# Mutations in a minibinder against a tRNA-binding domain-containing protein

The binder covered a surface of the target, a tRNA-binding domain-containing protein, made up of short strands and their neighboring loops, with charged side chains set among aromatic and aliphatic ones. The starting design was a helical minibinder of 90 residues. All structures were modelled, and every effect on binding is a computed judgment of the predicted interface, not a measurement.

Target sequence: METQTELEKEIGTIEPEMLSLKPEKVKIVEVKVLPVGEKKNLKVNCLVKHPDKEESITISSVSYLRDKAVKTTGLWYNLDKEENIQKGSALAIFLEKTNSKNLKELEGKEVDTELDGNYLCFKAY

Starting binder sequence: GARERRAKRRFRRLADRHRGDIQQASEPDVIVLESLVDAVDGFVEGGESLEELARSVQRLARETDKSKLSPRTRRIMEEFRREADRSLRQ

Binder helix 1 lay against target I57, T58, N118, Y119 and L120. Helix 2 crossed target V36, K43, N45 and W76, and helix 3 met the loop bearing target E38 and K39. Each mutant was built on and compared with the template, the best design at that point. All mutations were in the binder.

## R55E/R59G

R55E/R59G, both in helix 3, was predicted to be severely damaging. Binder R59 had formed a salt bridge with target E38, which R55 only grazed, and the mutant could not be placed reliably. Removing the bridge, adding an acid near target E38 and putting flexible glycine in a helix could each have contributed.

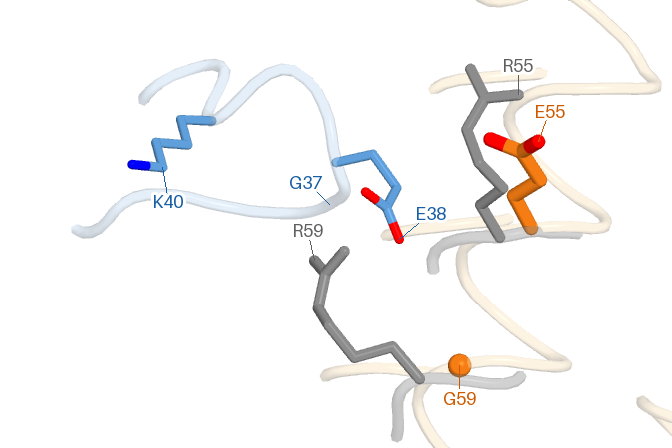
R55E/R59G near target G37, E38 and K40, with old side chains in gray, new ones in orange and target residues in blue. These views use one predicted model apiece and draw its polar contacts as dashes; the description keeps to bonds found in a majority of the models.

## R19N/E34Q

The predicted effect of R19N/E34Q was strongly negative. In helix 1, binder R19 had rested against target Y119, despite lying near the like charge of target K43. In helix 2, E34 had hydrogen-bonded to target N45 and T58. No dependable binding mode remained, and this pair alone could not show which change mattered.

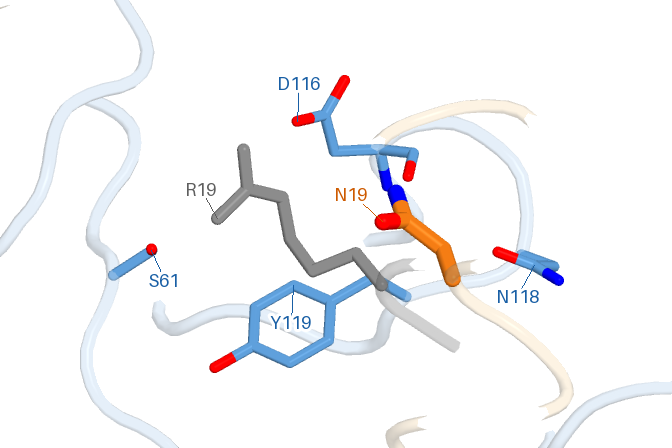
R19N, superimposed on the template's pose, near target D116, N118 and Y119.

## E34Q

Alone, E34Q was predicted to be tolerated, with no clear gain, so the template was unchanged. Glutamine kept the hydrogen bond to target T58 and lost the one to target N45. The charge at binder position 34 thus appeared dispensable, which pointed to R19N, alone or in combination, as the cause of the preceding loss.

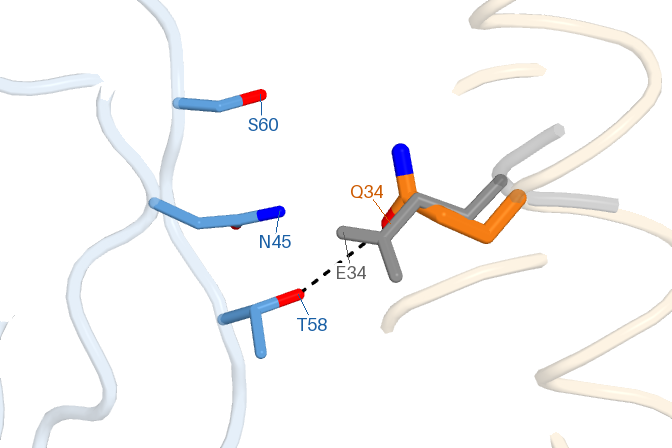
E34Q beside target N45, T58 and S60.

## I22T/A39I

I22T/A39I was predicted to be damaging. Binder residue 22 in helix 1 went from marginal contact with target T58 to a backbone hydrogen bond with it, while residue 39 in helix 2 made no lasting target contact before or after. The like-charge approach of binder R19 to target K43 also disappeared. These contacts did not explain the decline.

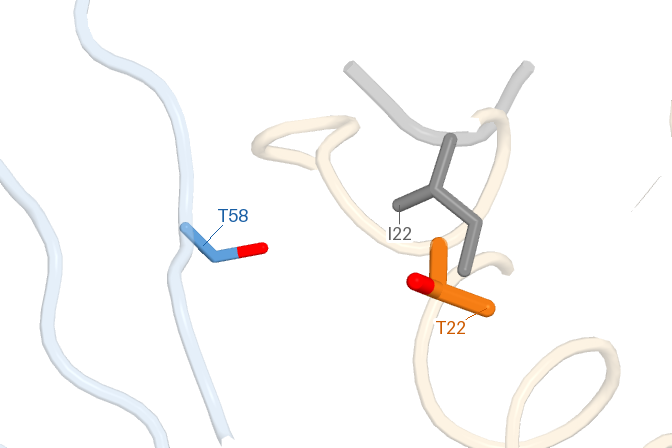
I22T beside target T58.

## E52R

For E52R in helix 3, the predicted effect was negative. The glutamate had lain against target E38 and K39; arginine formed a salt bridge with E38 but left K39. Binder Q23 and E34 also lost hydrogen bonds to target T58, and binder D38 lost its salt bridge to target K43. The new charge pair apparently did not repay these wider losses.

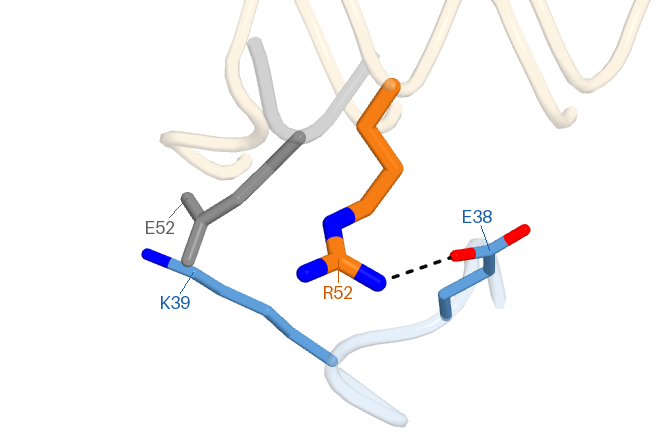
E52R beside target E38 and K39.

## Q23H

Q23H in helix 1 was predicted to be highly damaging. Binder Q23 had nestled against target I57, Y119 and L120, hydrogen-bonded to the backbone of target T58 and L120, and made a backbone hydrogen bond with target K53. With histidine, no convincing pose was found. A rigid ring probably could not reproduce the reach and bonding geometry of the glutamine amide.

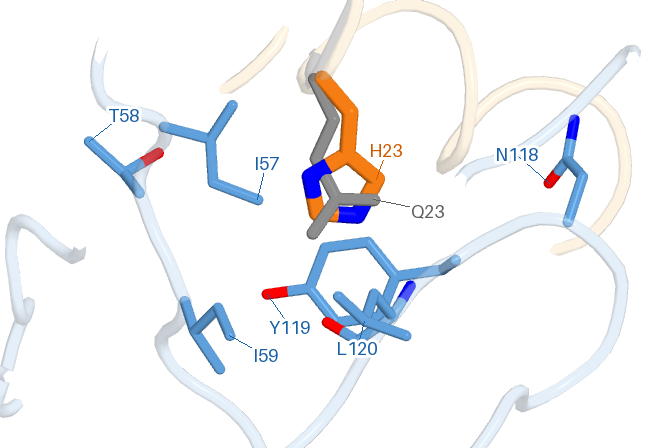
Q23H, superimposed on the template's pose, among target I57, T58, Y119 and L120.

## R19L/E52P

R19L/E52P had a strongly negative predicted effect. Binder R19 had contacted target Y119, and E52 had contacted target E38 and K39, but the mutant's placement was uncertain. Leucine lacks the flat, charged group that suits arginine to an aromatic neighbor, and proline can distort a helix. Either could have been responsible.

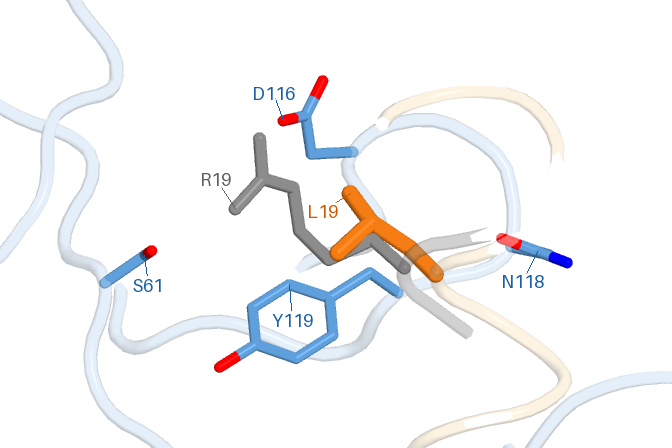
R19L, superimposed on the template's pose, near target D116, N118 and Y119.

## D38M/S56T

D38M/S56T was predicted to be neutral and was not carried forward. In helix 2, methionine kept the contact of binder D38 with target V36 but gave up its salt bridge to target K43. In helix 3, threonine lost the hydrogen bond from S56 to target E38. Binder A25 gained a backbone hydrogen bond with target K53, while E45 and E52 each lost a contact. Neither original side chain seemed essential.

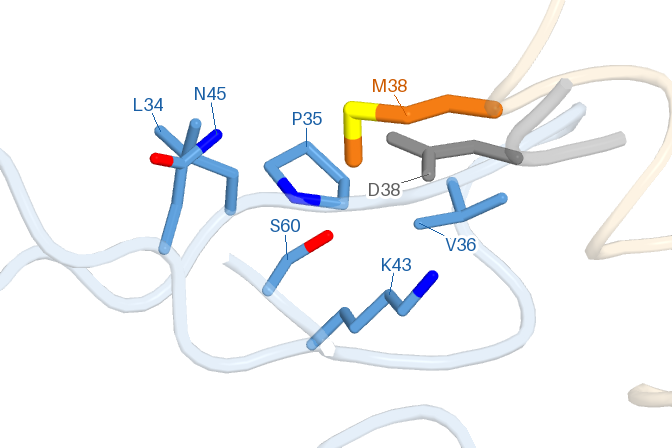
D38M near target V36, K43, N45 and S60.

## Q24L/G46Q

Q24L/G46Q was predicted to be highly advantageous and became the template. In helix 1, binder Q24 had skimmed target L19, S20 and K53, and leucine skimmed target K53 and I57. In the loop after helix 2, G46 had lightly touched target N41, whereas glutamine made no persistent contact. Binder R19 no longer approached target K43.

Leucine may have suited the aliphatic surroundings, and replacing glycine may have stiffened the loop. However, the sparse contacts did not account for so large a gain, and neither mutation was tested alone.

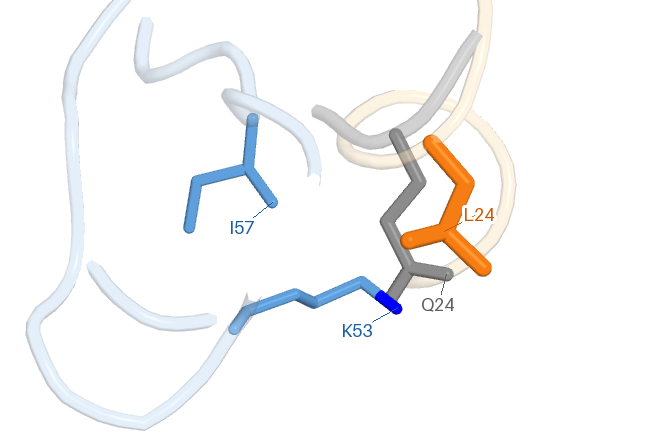
Q24L near target K53 and I57, with the earlier binder superimposed on the new pose.

## Q23I

On the new template, the predicted effect of Q23I was sharply negative. Binder Q23 had again bonded to the backbone of target T58 and L120 while lying against target Y119 and L120, and the mutant had no reliable pose. Isoleucine has no polar side-chain atoms, so hydrophobic contact alone seemed unable to replace the amide.

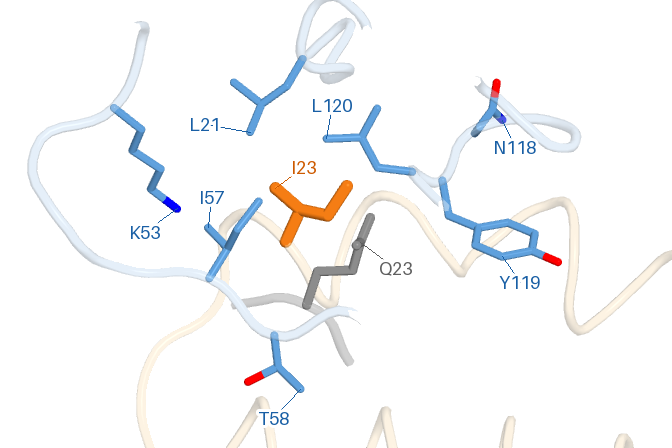
Q23I among target I57, T58, Y119 and L120.

## I22L/A61V

I22L/A61V was predicted to be damaging. Binder residue 22 stayed at the fringe of target T58, and residue 61 in helix 3 had no regular target contact in either form. Binder A25, Q46 and E48 even gained contacts, with target K53, N41 and G37 respectively. The interface offered no explanation, although the binder's own packing may have suffered.

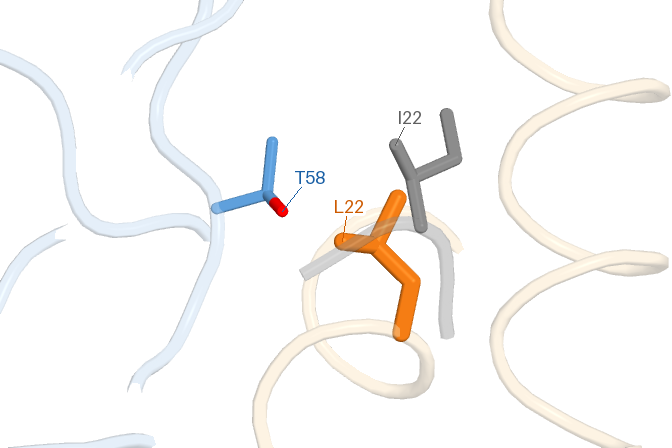
I22L beside target T58.

## Q23F/S35V

A large negative effect was predicted for Q23F/S35V. Phenylalanine removed the amide that linked binder Q23 to the backbone of target T58 and L120. Valine removed the hydroxyl of S35 in helix 2, which had bonded to the backbone of target G37. No credible pose emerged. The earlier single mutants suggested that losing Q23 was sufficient, leaving the effect of S35V unknown.

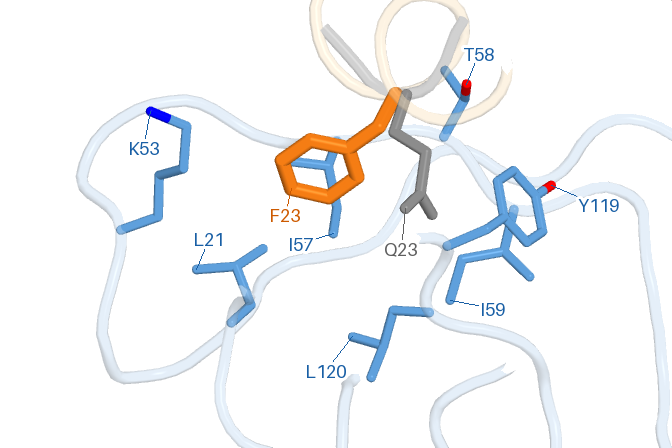
Q23F, superimposed on the template's pose, among target I57, T58, Y119 and L120.

## R19I/E34Y

R19I/E34Y was predicted to be very damaging. Isoleucine lost the contact of binder R19 with target Y119. In this template, binder E34 had lain against target V36 and K43, with a salt bridge to K43 and a hydrogen bond to target S60; tyrosine only leaned on S60. Both sites lost interactions, so the cost could not be assigned to either.

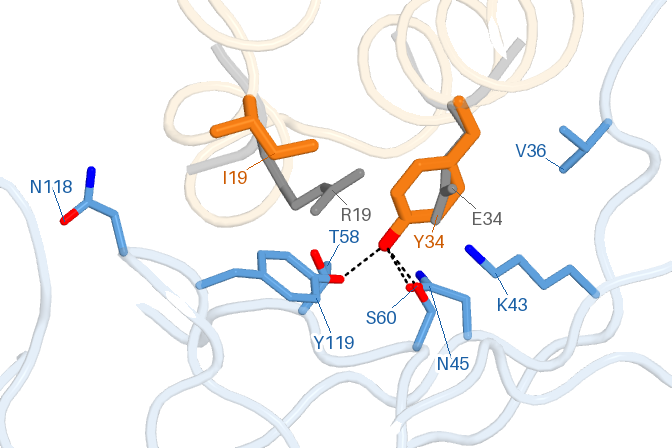
R19I/E34Y near target V36, K43, S60 and Y119.

## A39L

A39L in helix 2 was predicted to be advantageous and was added to the template. Alanine had made no sustained target contact, whereas leucine just reached target V36 and G37. Binder Q46 also settled against target N41. The longer nonpolar side chain may have filled space at the interface edge, which isoleucine had not reached in I22T/A39I.

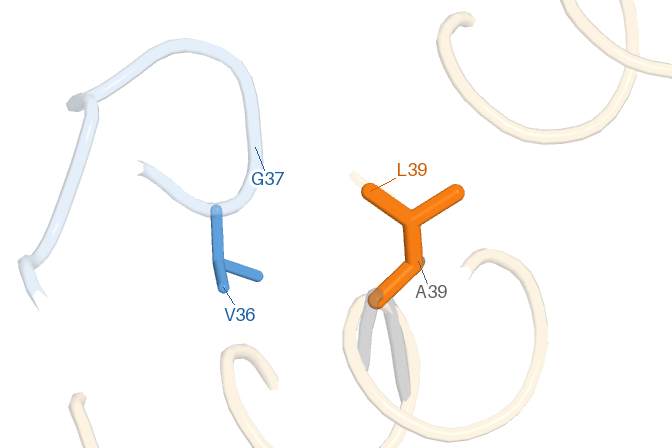
A39L near target V36 and G37, with the earlier binder superimposed on the new pose.

## D38Q/E48R

The predicted effect of D38Q/E48R was heavily negative. Binder residue 38 lost its salt bridge to target K43, though glutamine touched target V36 and W76 and bonded to the backbone of target G37. Binder loop residue E48 had hydrogen-bonded to target N41 and the backbone of target K39; arginine held neither. The binder shifted, and Q23 left target K53 and I57. Because D38M/S56T had been tolerated, E48R was the likelier cause, though it was not isolated.

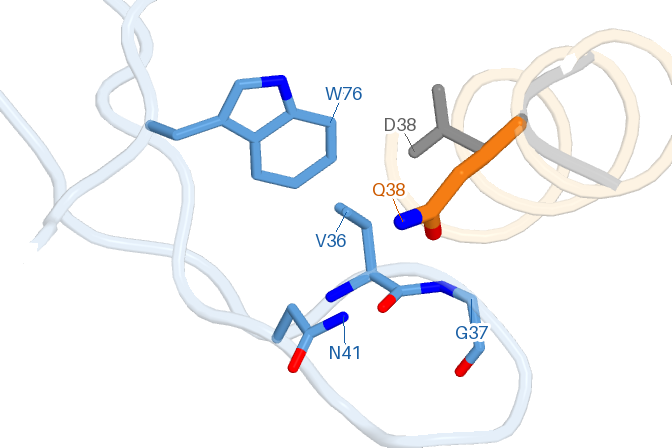
D38Q near target V36, G37, N41 and W76, with the earlier binder superimposed on the new pose.

## D41N/R59K

D41N/R59K was predicted to be strongly damaging. Asparagine in helix 2 lost the salt bridge from binder D41 to target K43, while lysine preserved the one from position 59 to target E38. The binder moved, separating Q23 from target K53 and I57, and L24 from target L21. Loss of the acid was the more plausible cause, but a contribution from R59K could not be excluded.

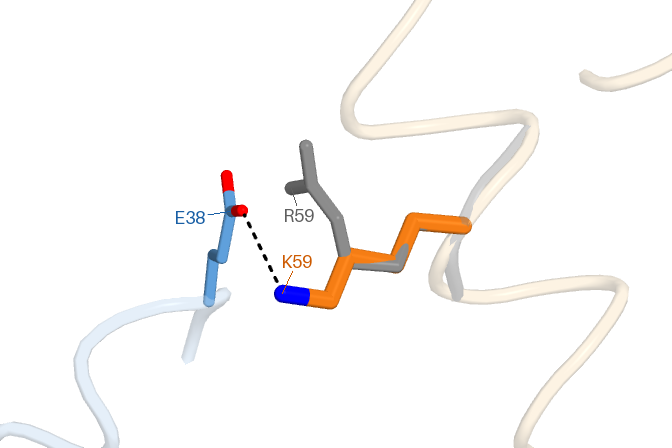
R59K beside target E38, with the earlier binder superimposed on the new pose.

## D21Y

D21Y in helix 1 was predicted to be tolerated without benefit, and the template stood. Neither side chain engaged the target consistently. Elsewhere, binder R72 gained a salt bridge with target E17, while binder G20 and E34 lost hydrogen bonds to target N118 and N45. The aromatic ring apparently had no target surface within reach.

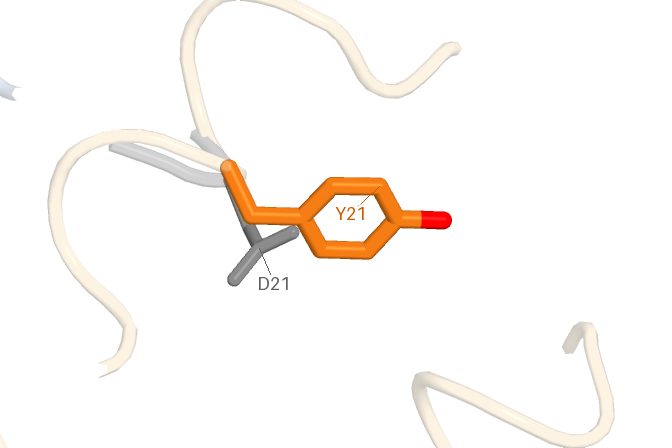
D21Y, with no target residue close enough to be drawn.

## G42A/R55A

G42A/R55A had a positive predicted effect, and both mutations were kept. In helix 2, binder G42 had only brushed target W76, whereas alanine packed against it. In helix 3, residue 55 went from no stable contact to a slight one with target E38. Binder E48 gained contacts with target G37 and E38, including a hydrogen bond to the E38 backbone. A methyl group against tryptophan and alanine's preference for helices could both have helped, but the mutations were not separated.

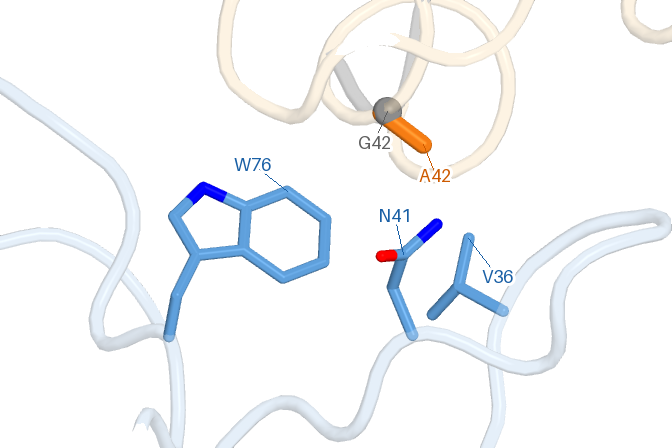
G42A near target V36, N41 and W76.

## R19I/D41M

R19I/D41M was predicted to be severely damaging. Binder R19 had lain against target Y119 and D41 had paired with target K43; with both replaced by nonpolar residues, the complex could not be modelled with confidence. This agreed with earlier losses involving each position, without showing their separate contributions.

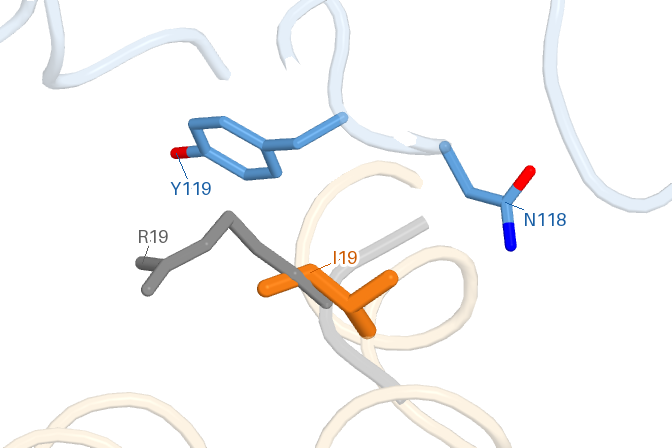
R19I near target N118 and Y119.

## Final design

The best design was Q24L/A39L/G42A/G46Q/R55A. It had a confidently modelled interface and was predicted to bind far better than the starting design.

Final binder sequence: GARERRAKRRFRRLADRHRGDIQLASEPDVIVLESLVDLVDAFVEQGESLEELAASVQRLARETDKSKLSPRTRRIMEEFRREADRSLRQ

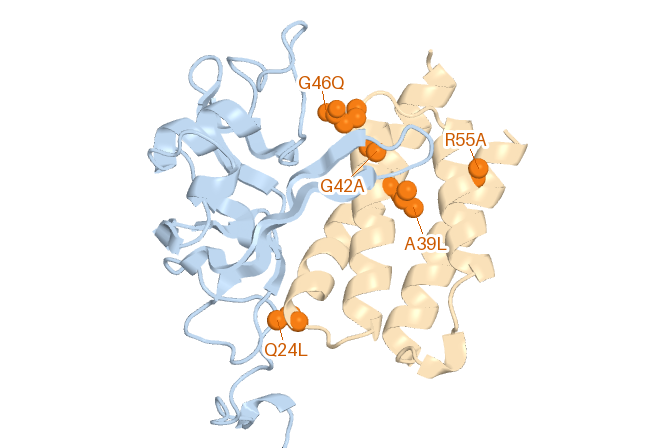
The final complex, with the target in pale blue, the binder in pale orange and side chains that differ from the start as orange spheres.

## What the predictions favored at this surface

The clearest preference was for glutamine at binder position 23, bonding to the backbone of target T58 and L120 amid target I57 and Y119. Arginine at binder position 19, against target Y119, and aspartate at 41, opposite target K43, were also favored, although their replacements were only tested in pairs.

Around target E38, K39 and N41, the best design retained binder E48 for hydrogen bonds, E52 to pair with target K39, and R59 to pair with target E38. Binder E45 hydrogen-bonded to target W76 and the G74 backbone but was never varied. Position 34 accepted glutamate or glutamine, and positions 21, 38 and 56 showed some latitude.

Predicted gains came from residues that initially had little or no contact. In the final model, binder L24 lay against target L19 and L21, A42 against target W76, and Q46 against target N41 and W76, with a hydrogen bond to target N78. Binder L39 and A55 completed the set, and only A39L was shown to help by itself.

The predictions argued against ring-bearing or purely hydrophobic replacements for binder Q23 and against charge reversal at 52. With less certainty, they also disfavored arginine at 48, replacing R19, I22 or D41, and putting glycine or proline into helix 3.